# Mutating a nanobody against a DUF6948 domain-containing protein

Target, a DUF6948 domain-containing protein: MNIDDLTLGQIKQLQSVFAPTINKTHPMLGRRCLIRTYSAGVHIGDVVSIDQDGMGVHLKNALRLWQWKDGGLSLSAVANNGIKGGRLNKTGEIYLTNVIEFIPTTEDAEKTYVKFIED

Starting nanobody, numbered sequentially: QVQLQESGGGLVQAGGSLRLSCAASGSIDRSYRMGWYRQAPGKQRELLASISFTGYAIYADSVKDRFTISRDNAKNTVYLQINSLKPEDTAVYYCNSETVSYYSGEVDYWGQGTQVTVSS

Folding the sequences together gives this model.
């Protein structure tokens, strides 16, 4: 089919077929997230690519979170509220496998991480 | 498509300050990070600072004590406050928007640049 020959009705029909494909964009693509992996720990980074199965993730400007202090706070609390102590390292660009969850970070939380970045 | 317009450059004496602005328009919902770069004659373009839409800022070591990046999401504008300027800061300063989409992958957009000239 030559796309230049399509009518408006045919274009609308193709849009309904392609809409699920276009809307398959992962909701966290382009977000800065805290990422929990099965075996590669916890990272915070800009999500610039997600594999089709949702488990392979390319991060830029990434930090590795080794530990945090505040008595058993969940990773959701870390992402939303931040930390009062901990240890993070700059990992930069990293590709992660076996990703379990993405939790968008807040501006307030991000301000707390910067204080605990170690080289 | 993202359009970027820089402003705020000019001639300034050493020790002075400028605030650069970058207004973004177009398909800005796909922009996950905006930043400032500069390029002096005969040199490669270098990153100075970038900021995510949630406020996570990154600075080059060479400028982290003198430059501050900030973002006004309501105006779709990113600022670079540049203080204690030195003649070696003379360059064209470029705004950048890093975007990502399912179909295009990663695409960067650039402004036309604004000249900053620091006189002795």
């Amino acid at each position: 089919m030559n796309i230049d020959d399509l009518t408006l009705g045919q274009i609308k029909q193709l849009q309904s077929v392609f809409a699920p494909t276009i809307n398959k964009t992962h909701p966290m693509l382009g977000r800065r997230c805290l990422i929990r992996t099965y075996s590669a720990g916890v990272h915070i980074g800009d999500v610039v690519s997600i594999d089709q199965d949702g488990m392979g993730v390319h991060l830029k400007n990434a930090l590795r979170l080794w530990q945090w202090k505040d008595g058993g706070l969940s990773l959701s609390a870390v992402a939303n509220n931040g930390i009062k102590g901990g240890r993070l390292n700059k990992t930069g660009e990293i590709y992660l496998t076996n990703v379990i969850e993405f939790i968008p970070t807040t501006e307030d939380a991000e301000k707390t991480y910067v204080k605990f970045i170690e080289d | 498509q993202v359009q970027l317009q820089e402003s705020g450059g000019g001639l300034v004496q050493a020790g002075g300050s400028l605030r650069l602005s970058c207004a973004a328009s177009g398909s800005i919902d796909r922009s996950y990070r905006m930043g400032w770069y500069r390029q002096a004659p005969g040199k490669q373009r270098e990153l100075l600072a970038s900021i995510s839409f949630t406020g996570y800022a990154i600075y080059a070591d060479s400028v982290k004590d003198r430059f501050t990046i900030s973002r006004d999401n309501a105006k779709n504008t990113v600022y670079l406050q540049i203080n204690s300027l030195k003649p070696e800061d003379t360059a064209v300063y470029y705004c950048n928007s890093e975007t990502v989409s399912y179909y295009s992958g990663e695409v960067d957009y650039w402004g036309q640049g604004t000249q900053v000239t620091v006189s002795s």

All structures and binding outcomes here are computed by a model, not measured.

## Round 1

The binder changes Y to F at position 32 (CDR1) and Y to P at 56 (CDR2). Y32 rests against target G30, D46 and V48, and Y56 against target R32, L63 and E110.

The pair is likely a major setback. No reliable pose emerges, perhaps because proline removes a broad ring and constrains the loop.

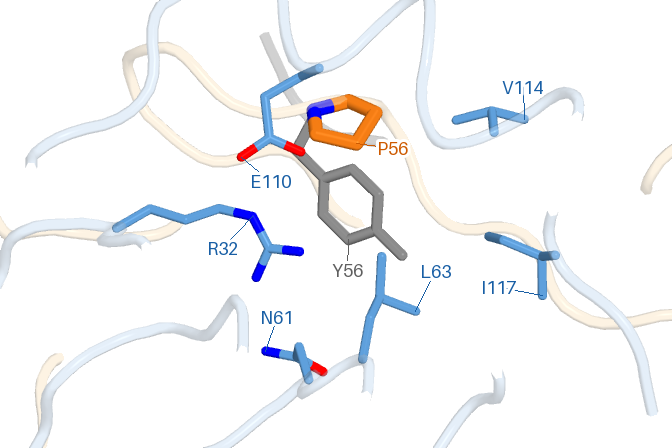
Y to P at 56 on the incumbent's pose, with the old side chain gray, the new orange, and target residues including R32, L63 and E110 blue. Each close-up shows one of several predicted models, with close polar atoms joined by dashes; the text follows the consensus of the predictions, so the two can differ.

## Round 2

Y to F at 32 returns, now with Y to V at 56, altering the same contacts.

The predicted hold on the target is far looser, again without a dependable pose. Valine may be too short, though the shared loss of the hydroxyl at 32 could explain both rounds.

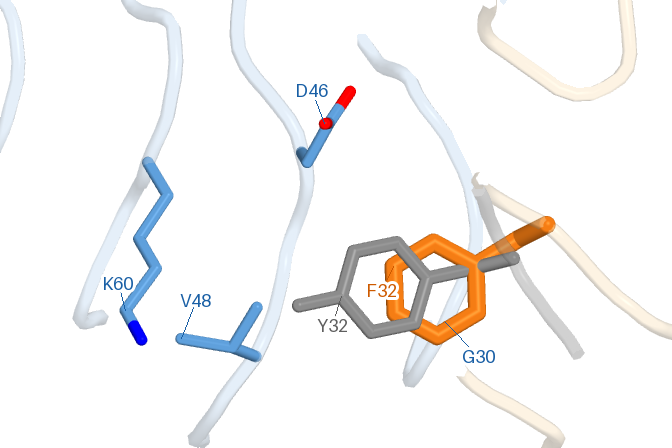
Y to F at 32 on the incumbent's pose, near target G30, D46 and V48.

## Round 3

CDR3 takes Y to W at 103 and E to R at 106. Y103 touches target I22, while E106 lies against target V48 and forms a salt bridge with K60.

This binder is predicted to bind far more weakly than the incumbent and cannot be placed confidently. Arginine would turn attraction to K60 into repulsion.

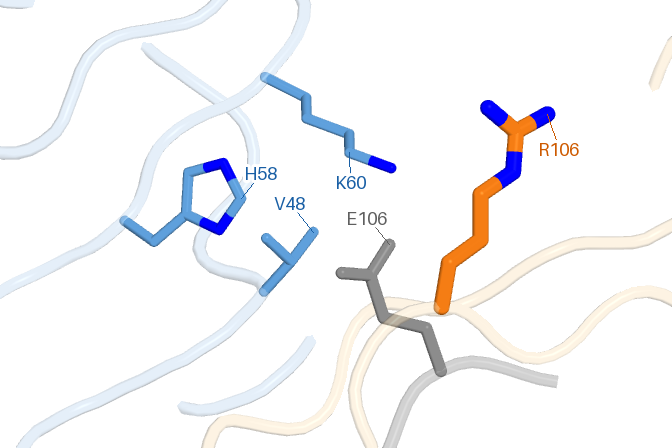
E to R at 106 on the incumbent's pose, near target V48 and K60.

## Round 4

CDR2 takes F to Y at 53, T to D at 54 and Y to K at 56. F53 leans on target R31, T54 grazes target R32, T105 and E107, and Y56 covers target R32 and L63.

These mutations greatly weaken predicted binding, leaving the pose uncertain. Both new charges could meet like ones: aspartate near E107, lysine near R32.

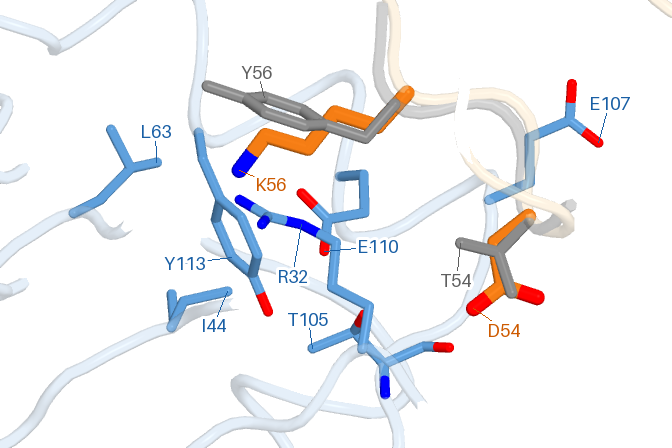
Y to K at 56 and T to D at 54 on the incumbent's pose, near target R32, L63 and E107.

## Round 5

F to R at 53 and Y to K at 56 replace the rings beside target R31 and R32. V to L at 100 enlarges a CDR3 residue touching target L29 and V48.

The trio is likely a large step back. The model finds no convincing pose, possibly because two positive side chains now face arginines.

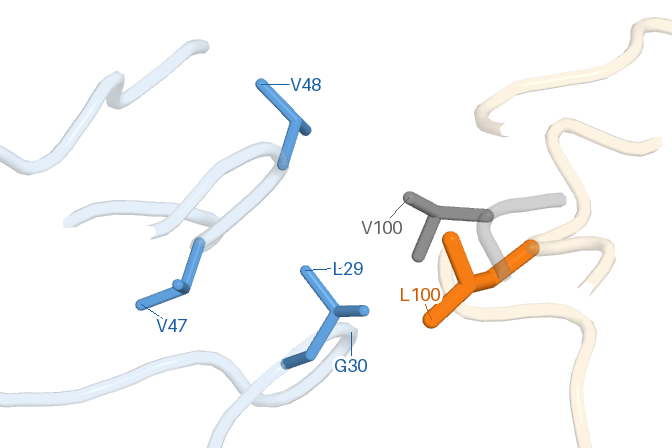
V to L at 100 on the incumbent's pose, near target L29 and V48.

## Round 6

The mutations are Y to W at 32, F to W at 53, T to H at 54 and Y to L at 103. The old residues meet the target around V48, R31, T105 and I22, respectively.

The modelled grip is much looser, with no trustworthy pose. Three bulkier side chains may crowd the interface.

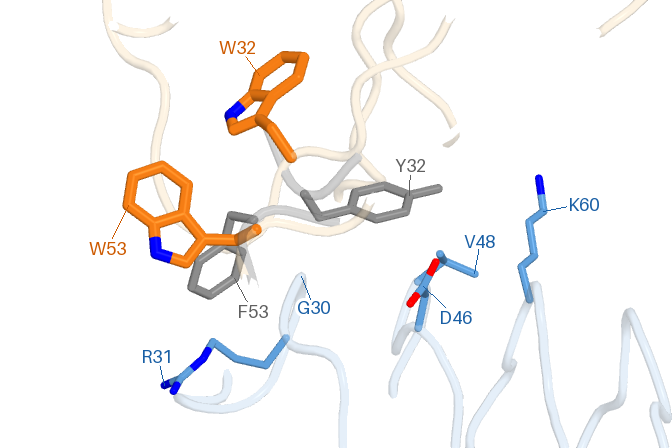
Y to W at 32 and F to W at 53 on the incumbent's pose, near target G30, R31 and V48.

## Round 7

F to N at 53 replaces the ring against target R31. V to L at 107 alters a CDR3 residue with no lasting target contact.

This binder is predicted to bind more strongly and becomes the incumbent. N53 hydrogen-bonds to the backbone of target G30, and binder T54 gains a hydrogen bond to target T105. L107 makes no stable contact, so the small polar amide is the likelier contributor, though it is not tested alone.

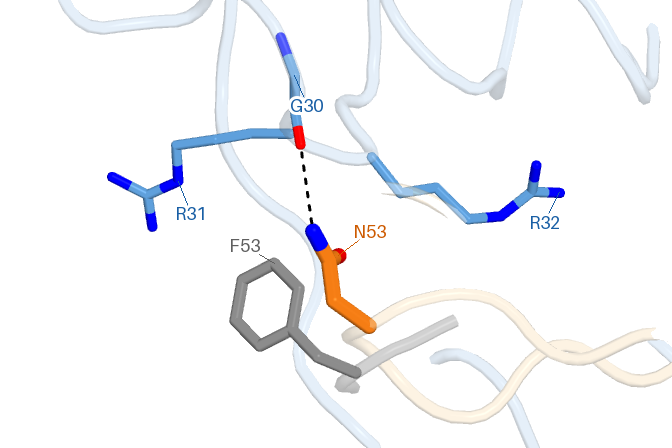
F to N at 53, near target G30, R31 and R32.

## Round 8

The mutations are R to E at 33, I to K at 58 and Y to E at 102. R33 forms a salt bridge with target D46 but sits near the like-charged R32. Both R33 and I58 touch target N61. Y102 contacts target I22 and T25 and hydrogen-bonds to Q52.

Together they sharply weaken predicted binding. With no reliable pose, the contacts cannot explain why.

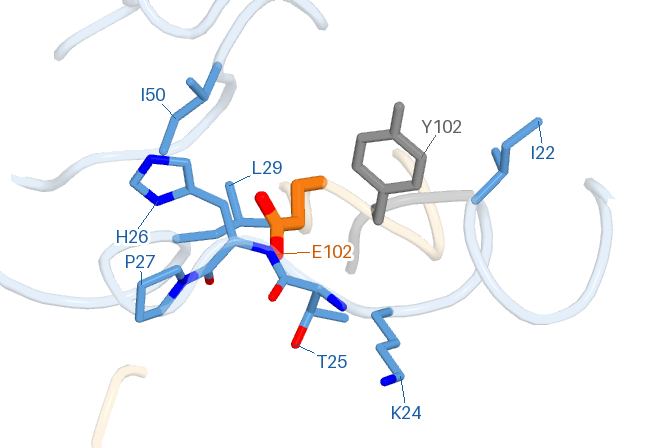
Y to E at 102 on the incumbent's pose, near target I22, T25 and H26.

## Round 9

Y to E at 102 returns, joined by D to E at 29, M to R at 34 and E to R at 98. Those three positions make no persistent target contact.

The set is likely an improvement, and all four carry forward. E102 trades the contacts with target I22 and Q52 for L29 and a hydrogen bond to the backbone of H26, keeping T25. That bond may offset R98's arrival near the positive target K60. Binder E29 and R34 stay out of steady contact.

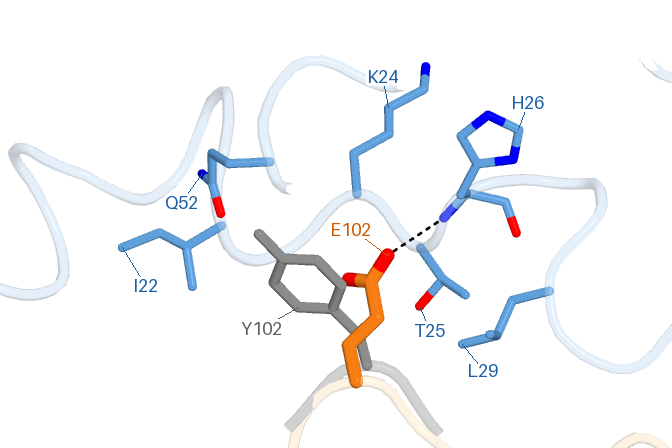
Y to E at 102, near target T25, H26 and L29.

## Round 10

The binder takes R to Y at 30, S to H at 31, R to L at 33 and S to D at 52. R30 touches target T25 and hydrogen-bonds to the backbone of L29. S31 brushes target G30, R33 pairs with target D46, and S52 meets target R32.

The predicted hold is far looser, and the pose is unresolved. Losing both arginines' polar contacts may contribute.

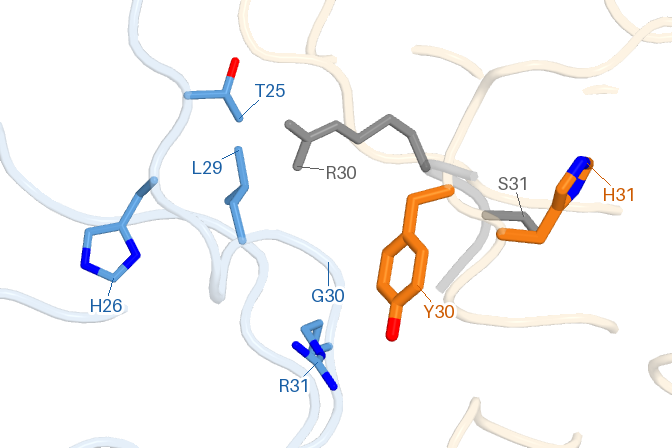
R to Y at 30 and S to H at 31 on the incumbent's pose, near target T25, L29 and G30.

## Round 11

R to Q at 33 neutralizes the partner of target D46. Y to F at 56 removes the hydroxyl from a ring now touching target R32, L63 and V114.

This binder is predicted to bind far more weakly, and its pose shifts. Q33 only skims target N61, while F56 keeps R32 and L63 but swaps V114 for N61. The salt bridge goes without an evident replacement, though the missing hydroxyl could also matter.

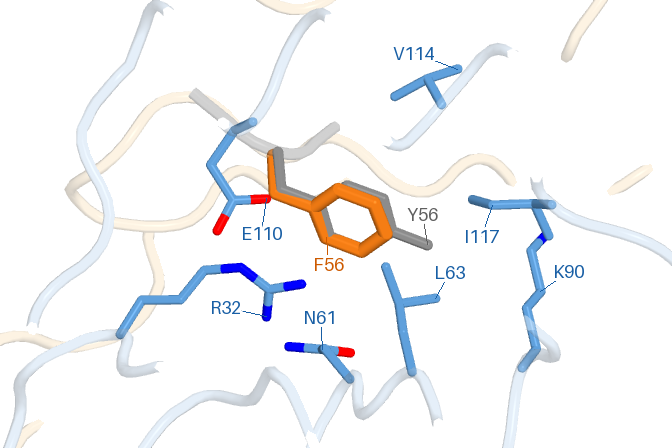
Y to F at 56, near target R32, N61 and L63.

## Round 12

S to I at 31 joins R to E at 33 and I to K at 58. S31 brushes target G30, R33 pairs with target D46, and both R33 and I58 touch target N61.

The mutations strengthen predicted binding, giving a new incumbent. E33 and K58 both hydrogen-bond to N61, while I31 still only grazes G30. Binder S52 gains a hydrogen bond to D46, framework R71 forms a salt bridge with target E107, and Y56 exchanges target V114 for N61.

These bonds, plus relief of repulsion with target R32, plausibly outweigh the lost salt bridge. All three mutations from round 8 are now present, so their effect evidently depends on the surrounding sequence.

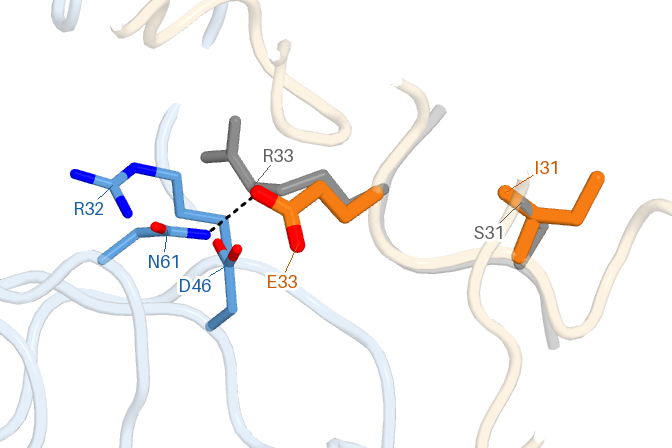
R to E at 33 and S to I at 31, with target R32, D46 and N61.

## Round 13

The mutations are E to P at 33, N to D at 53 and Y to W at 56. E33 hydrogen-bonds to target N61 and N53 to the target G30 backbone, while Y56 covers target R32, N61 and L63.

This is likely a severe setback, with no credible pose. Neither proline nor aspartate could readily preserve those bonds.

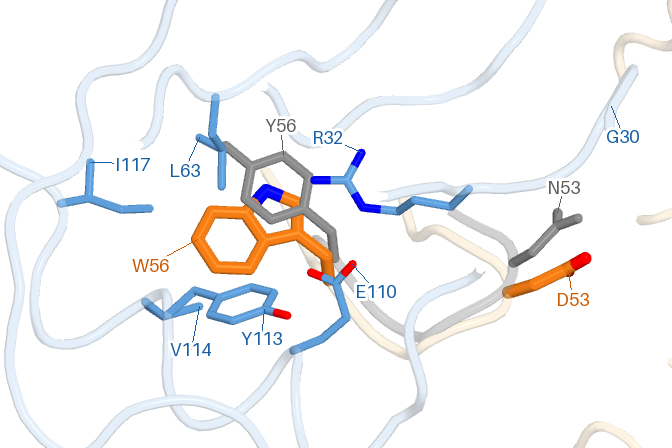
N to D at 53 and Y to W at 56 on the incumbent's pose, near target G30, R32 and L63.

## Round 14

The binder takes I to G at 31, Y to R at 56 and V to S at 100. The old residues lie by target G30, R32 and L63, and L29 and V48, respectively.

The computed hold is much looser, and placement is uncertain. Serine offers less nonpolar surface, and arginine may repel target R32.

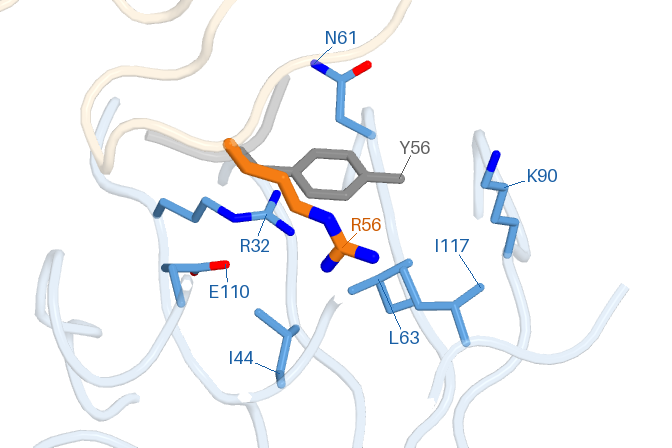
Y to R at 56 on the incumbent's pose, near target R32, N61 and L63.

## Round 15

The mutations are E to D at 33, Y to I at 56, E to W at 102 and E to D at 106. The glutamates bond to target N61, H26 and K60, respectively, and Y56 covers target L63.

This binder is expected to bind far more weakly and has no dependable pose. Tryptophan cannot mimic a carboxylate, and the ring at 56 is gone too.

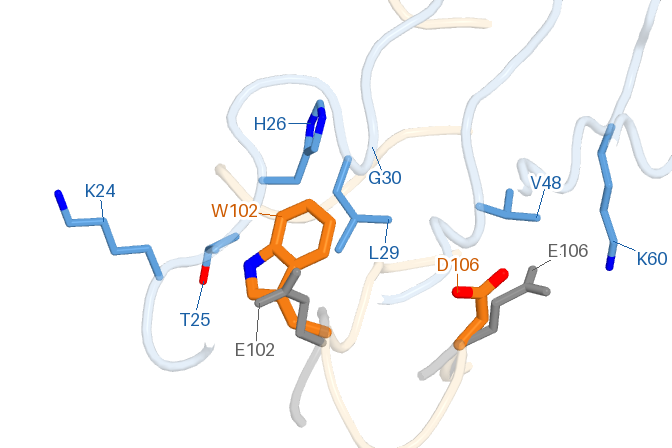
E to W at 102 and E to D at 106 on the incumbent's pose, near target H26, V48 and K60.

## Round 16

N to K at 53 accompanies S to I at 101, E to L at 102 and E to D at 106. N53 and E102 bond to the target backbone, S101 skims target L29, and E106 pairs with target K60.

The combination weakens predicted binding. K53 keeps the bond to target G30, and D106 keeps V48 and K60. However, I101 loses steady contact and L102 only brushes target I22, T25 and L29. Losing the H26 hydrogen bond is a plausible cause.

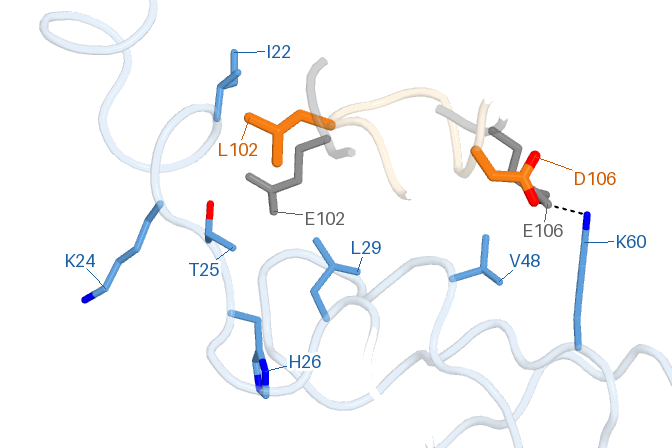
E to L at 102 and E to D at 106, near target H26, L29 and K60.

## What this target wants

The best design combines the mutations of rounds 7, 9 and 12. It has a confident modelled interface and is predicted to bind far better than the start.

Final sequence: QVQLQESGGGLVQAGGSLRLSCAASGSIERIYERGWYRQAPGKQRELLASISNTGYAKYADSVKDRFTISRDNAKNTVYLQINSLKPEDTAVYYCNSRTVSEYSGELDYWGQGTQVTVSS

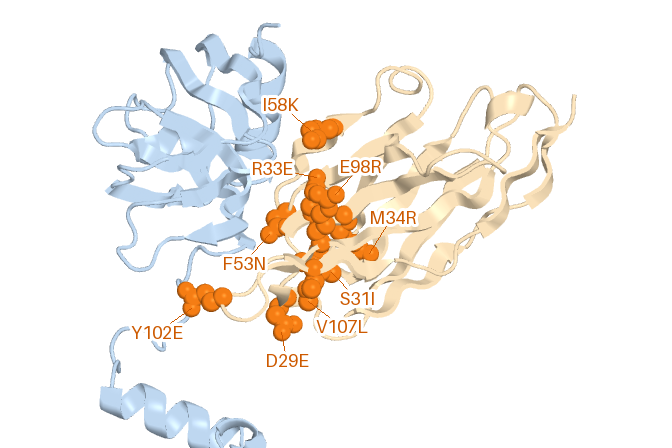
The final complex, with the target pale blue, the binder pale orange and mutated side chains as orange spheres.

The predictions favor keeping Y32 and V100 against target V48, and Y56 across target R32, N61 and L63. Around these, they favor polar partners: N53 and E102 for the target backbone at G30 and H26, S52 for target D46, and T54 for target T105 and E110. E33 and K58 suit target N61, though only in the right sequence context. Salt bridges join an acid at 106 to target K60, and R71 to target E107.

The predictions disfavor replacing Y56 or Y32, a positive charge at 106, and hydrophobic replacements for E102. Because every round combines mutations, these preferences remain inferences about individual positions.